Student: What surface does this minibinder cover on its target, a bacterial acetyltransferase?

The target sequence is MATVLIEKRATVSQGAHLCAGTHDINDPTHPLVTRPISIGQSAWIAAEAFVGPGVTIARSTVVGARAVVFRDTEEFGVYTGNPAKLVKHRDRASAESTDG

The starting binder is QDSRAFDYWSQPAPADAGARISRNINAIVYLHQRLRPAGTSVSEMKRDLRRFGEMNFRPLGLDVDIDVDDDGTFRITIRPAQ

The two are predicted to dock like this:
């Protein structure tokens, strides 16, 4: 059983990939393995970004275009690159207003 | 155990099943985001998303459940078909 949760006001832009399913390459039968993905409230997953299996995108996170995220994010963090790295935090007062 | 073993299917899956699952999830998410601005009701949205999910997951041996609540929270649950 696998779950993808997208909380209120989250945006997943066109071309973004939420990759919950993979195969266990260490088992010769390559069984299907799924891990949950959660996109937190007011998070923004920009165009063509990739979110890997088992990743929690915390609330108000921004994942930049074409960023590749394999690890859980911090709230209000802005992540870019492959692999994605935290590059700054959003202004919490402004972000909380937007959450509203 | 170092993986999420409780997500493990007991039967063999096609070699590209992981990619197809992800593509189907992304299509559902994309469709949801188009239906929401169009003013589609929650119940109509759930029906359309569930129909799409069923058509695309059943060939993989999977069932899908779609839950959309009034505040816009959206959940896709995928399980072995039976």

Tutor: The binder's second strand pairs with the target's strand at A2, V4 and I6. Its first helix lies across target V4, I6, V12, Q14 and H17 to C19, and binder W9, in a loop, reaches target L32 and T34. The structures are modelled, so every effect on binding is a prediction.

Student: Are R4G and F74L together favourable or unfavourable for predicted binding?

Tutor: Favourable, by prediction, so this mutant becomes the working design. Leucine keeps the phenylalanine's backbone hydrogen bond and packing with target I6, so an aromatic ring seems unnecessary there. Binder T77 gains a hydrogen bond to target T3, while I76 loses its packing on target V4. Position 4 has no steady contact either way, and neither substitution can take sole credit.

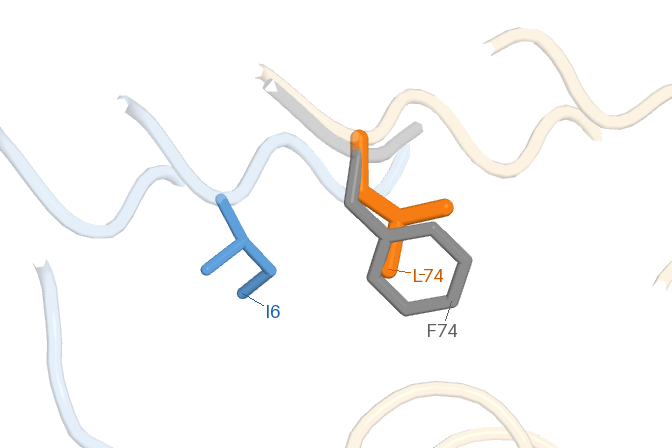
F74L beside target I6, with the old side chain gray, the new one orange and target residues blue. Throughout, dashed lines are the polar contacts of just the one model drawn; the discussion ignores those that don't recur across predictions.

Student: Do G18A and T77D weaken or strengthen the modelled grip?

Tutor: They are predicted to strengthen it, and both carry forward. In the first helix, glycine only grazed the target, whereas alanine rests against target G21 and T22 and generally suits a helix better. On the pairing strand, aspartate keeps the hydrogen bond to target T3 but gives up packing on M1.

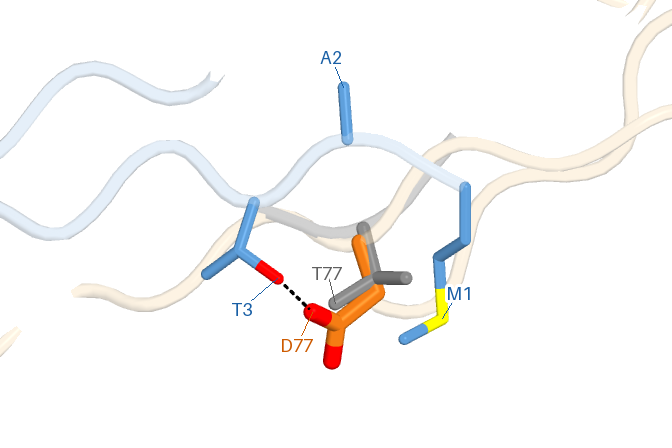
T77D with target M1, A2 and T3.

Student: Would L74A with I78R be expected to raise or lower binding?

Tutor: They are predicted to lower it sharply, so the working design stands. Alanine keeps the backbone bond to target I6 but no longer packs against it. Arginine loses the backbone bond to target A2 and lies against T34 instead, and the pose shifts. Disturbing both ends of the paired strand may explain the drop.

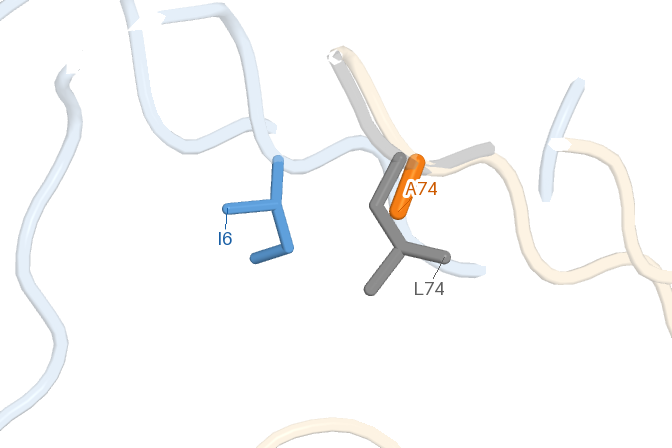
L74A beside target I6.

Student: Are A18L and I25E favourable or unfavourable?

Tutor: Strongly unfavourable in the model, and both are dropped. Leucine adds target L32 to the alanine's contacts. But I25, in the same helix, packed on target V4, and glutamate only brushes that area. A charge facing this nonpolar patch is a plausible cause, though the leucine may contribute.

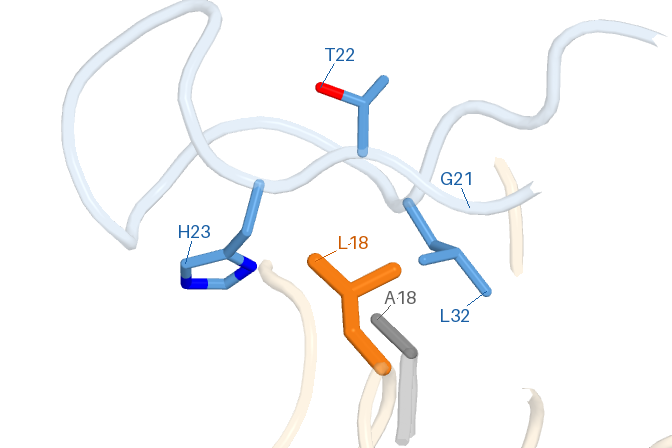
A18L with target G21, T22, H23 and L32.

Student: What does A13M do to the grip?

Tutor: It strengthens the predicted grip and joins the working design. This loop position packs on target L32 before and after, and methionine offers more nonpolar surface. Binder F6 also settles onto target V33, T34 and R35, although R75 leaves target T3 and L5. Methionine may help by seating the whole loop.

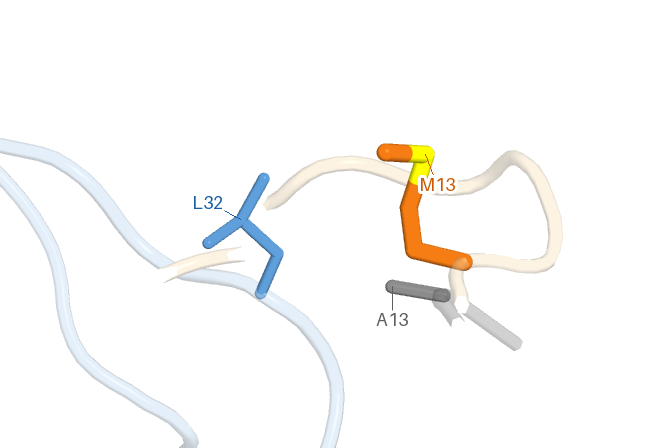
A13M beside target L32.

Student: Would Q33M with I78A be predicted to raise or lower binding?

Tutor: Raise it, according to the model, and both are kept. Helix residue Q33 packed on target V12 and hydrogen-bonded to its backbone. Methionine gives up the bond but covers T11 as well as V12, so nonpolar contact may serve here. Alanine at 78 loses packing on target A2 yet keeps the backbone bond, suggesting a large side chain is dispensable.

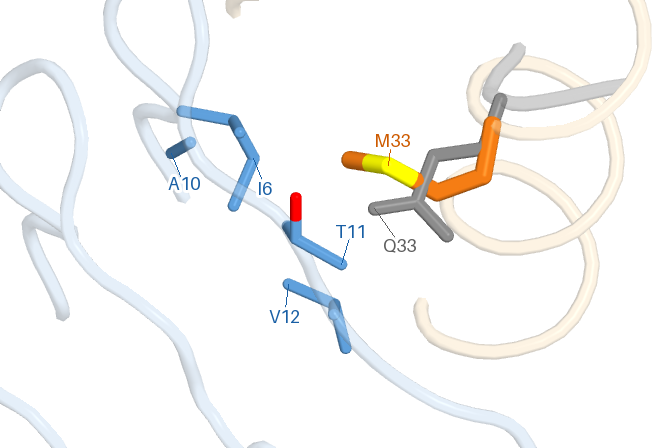
Q33M with target I6, A10, T11 and V12.

Student: Is A5Y with I76M favourable or unfavourable?

Tutor: The prediction is strongly unfavourable, so neither stays. Tyrosine packs on target V33 and R35, where alanine only grazed R35, but binder F6 loses those same partners and D7 loses its bond to target M1. Methionine at 76 adds packing on target V4 and a backbone bond to T3. Perhaps tyrosine displaces F6, though the pair cannot be separated.

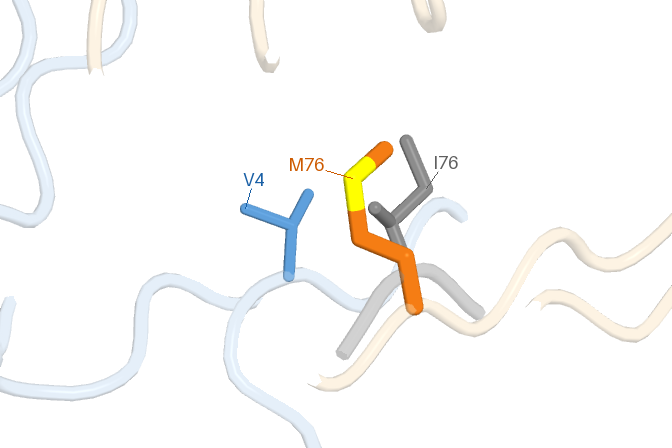
I76M beside target V4.

Student: Do A5E and L74E weaken or strengthen the computed grip?

Tutor: They are predicted to weaken it greatly, and are discarded. The mutant has no reliable placement on the target, so there are no new contacts to read. A5 hardly met the target, while L74 packed on target I6, where a charged glutamate would probably fit poorly.

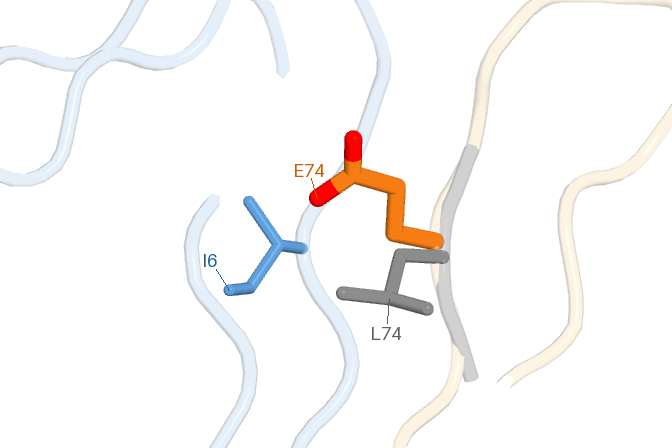
L74E with target I6.

Student: Would Y8D and N26M be expected to raise or lower binding?

Tutor: Lower it, by prediction, so the working design is unchanged. Loop residue Y8 hydrogen-bonded to target D24 and packed on D24, P31 and V33. Aspartate holds none of these, and D24 may repel it. In the helix, methionine still packs on target H17 and L18 but cannot make asparagine's hydrogen bond to the L18 backbone. The pose also shifts, and either loss could matter.

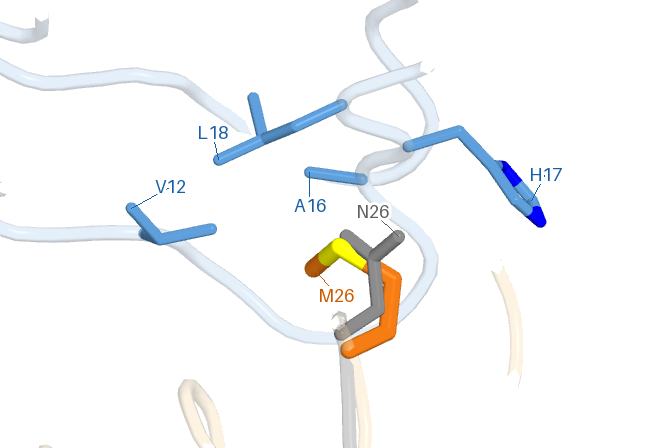
N26M with target V12, A16, H17 and L18.

Student: Are P12A, S22N and D69A favourable or unfavourable?

Tutor: Favourable in the model, and all three enter the working design. Serine in the helix hydrogen-bonded to target H17 and the L18 backbone. Asparagine bonds instead to the backbone of A20 and G21, still packing on C19. Its longer amide may suit that loop, but positions 12 and 69, which have no steady target contact, could act through the binder's fold.

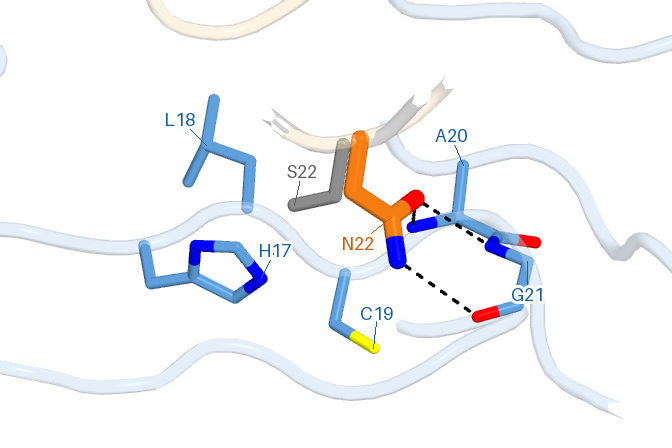
S22N with target H17, L18, C19, A20 and G21.

Student: How do A15T, A17P and I21M affect the grip?

Tutor: The predicted grip is much weaker, and they are set aside. Position 15 loses its backbone bond to target H23, position 17 stops grazing H23, and position 21 trades target L32 for A2. Binder D16 and A18 gain contacts with H23, but F6 leaves target V33, T34 and R35. The start of the helix may be rearranging, pulling the preceding loop with it.

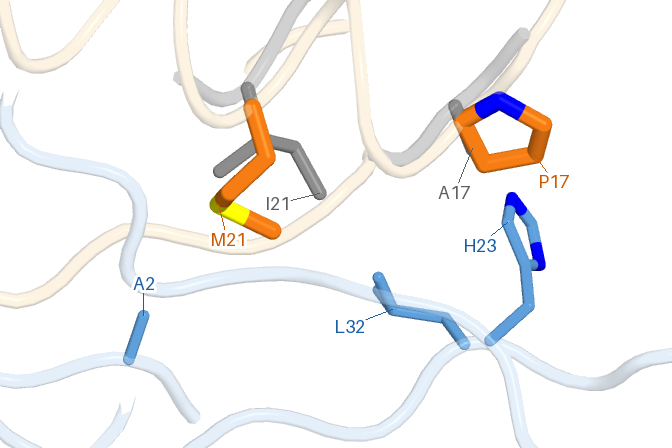
I21M and A17P with target A2, H23 and L32.

Student: Would Q1S, S3P and A17P be predicted to raise or lower binding?

Tutor: The prediction is that they lower it, so they are not kept. Position 1 has no steady contact either way, position 3 loses a glancing one with target R35, and P17 only skims target H23 and L32. Again F6 leaves target V33, T34 and R35. Either proline could restrict the backbone enough to unseat that loop.

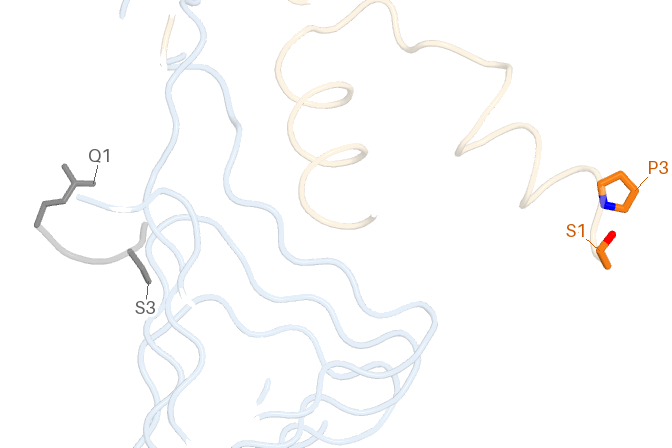
Q1S and S3P, with the old binder laid onto the new pose and no target residue close enough to draw.

Student: Is S10M with A15T favourable or unfavourable?

Tutor: Unfavourable, as modelled, and both are dropped. Position 10 makes no steady contact before or after. Threonine at 15 again lacks the backbone bond to target H23, while binder D7 loses its bonds to target M1 and T34. The branched side chain may alter the loop's shape, though it is never tested alone.

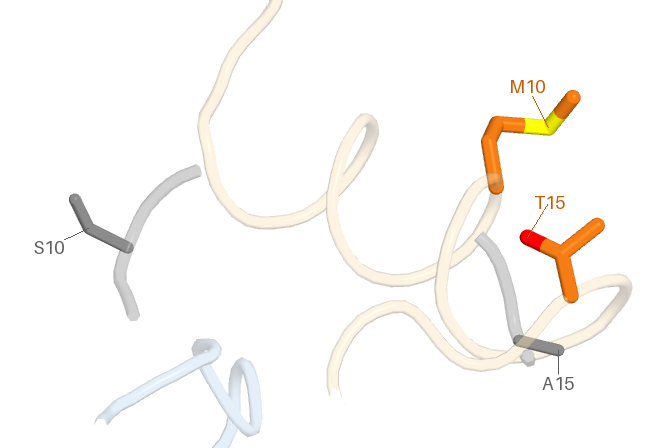
A15T and S10M, with the old binder laid onto the new pose and no target residue close enough to draw.

Student: Do Q1S and I21M weaken or strengthen the modelled grip?

Tutor: Neither; the predicted grip is essentially unchanged, and the working design stays. Position 1 remains free of the target, while methionine keeps isoleucine's packing on target L32 and adds A2. Either nonpolar side chain seems acceptable, so I21M alone is unlikely to explain the earlier drop.

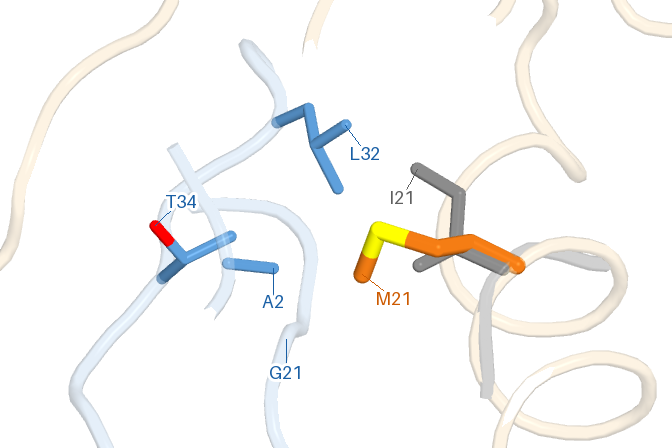
I21M with target A2, G21, L32 and T34.

Student: Would D16W and R79D be expected to raise or lower binding?

Tutor: They are expected to lower it, and neither is adopted. Loop residue D16 grazed target H23, and tryptophan finds no steady partner. On the strand, R79 lay against target M1, whereas the shorter aspartate only brushes T3. Binder F6 also leaves target V33, T34 and R35, so the cost may be partly indirect.

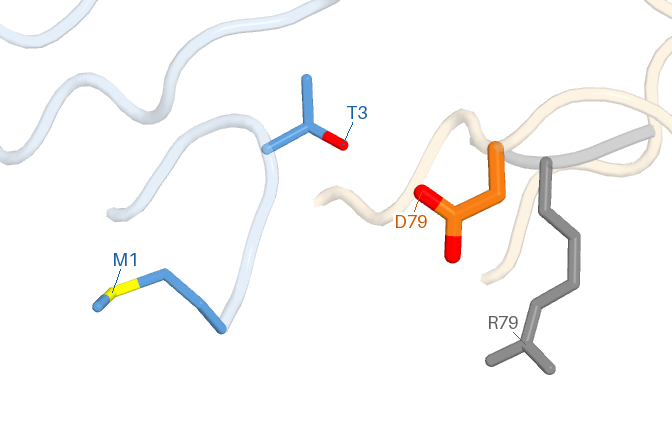
R79D with target M1 and T3.

Student: Is Q1S alone favourable or unfavourable?

Tutor: Neither; it looks neutral in the model, and the working design keeps Q1. This end of the binder has no steady target contact with either side chain, which points to the prolines in the mutant that combined Q1S, S3P and A17P.

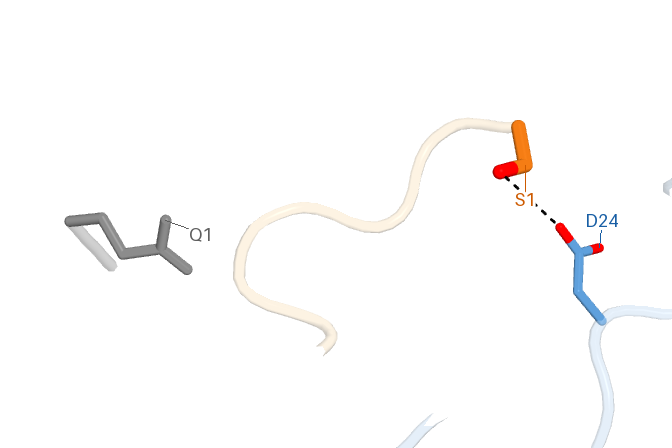
Q1S with target D24, the old binder laid onto the new pose.

Student: Do I76E and D77M weaken or strengthen the computed grip?

Tutor: They greatly weaken the predicted grip, and are rejected. No dependable pose emerges. I76 made a backbone bond with target V4, and D77 packed on target M1 and hydrogen-bonded to T3. Glutamate would put a charge by nonpolar V4, and methionine cannot make that side-chain bond, so both may undermine the strand pairing.

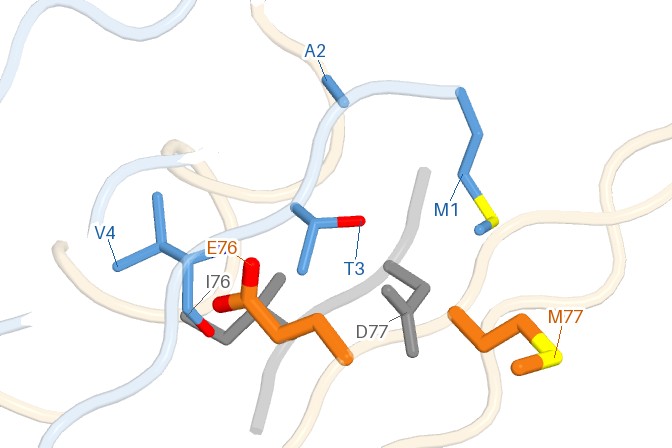
D77M and I76E with target M1, A2, T3 and V4, the mutant laid onto the working design's pose.

Student: Which design is best overall?

Tutor: The one carrying R4G, P12A, A13M, G18A, S22N, Q33M, D69A, F74L, T77D and I78A. It is predicted to bind far better than the start, with a confidently modelled interface.

Its sequence is QDSGAFDYWSQAMPADAAARINRNINAIVYLHMRLRPAGTSVSEMKRDLRRFGEMNFRPLGLDVDIDVADDGTLRIDARPAQ

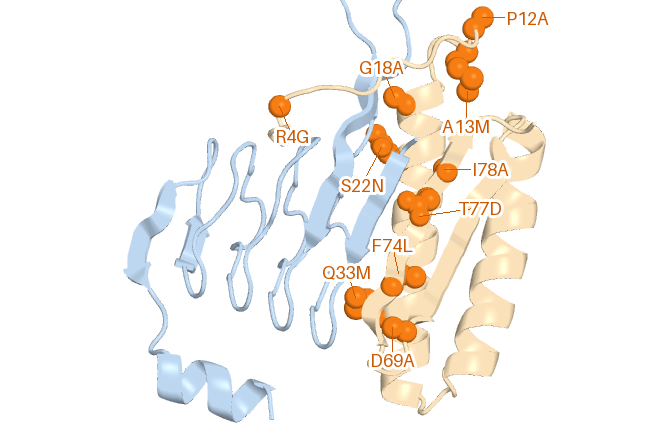
The final complex, with the target pale blue, the binder pale orange and side chains that differ from the start as orange spheres.

Student: What does this target want from a binder?

Tutor: The predictions favour a strand whose positions 74, 76 and 78 pair with the backbone of target I6, V4 and A2. That means nonpolar bulk at 74, isoleucine at 76, a hydrogen-bonding partner for target T3 at 77, and no more than alanine needed at 78.

On the helix, they favour nonpolar side chains at 21, 25, 29 and 33 against target L32, V4, I6 and V12, alanine at 18, and asparagines at 22 and 26 to bond with the target's backbone. In the loop, they favour aromatic F6, Y8 and W9 over target P31 to R35, with M13 on target L32.

The changes they suggest avoiding, though all were tested in combinations, are glutamate at 25, 74 or 76, trimming 74 to alanine, arginine at 78, removing Y8 or N26, and loop or helix substitutions that unseat F6 or break the bond from A15 to target H23.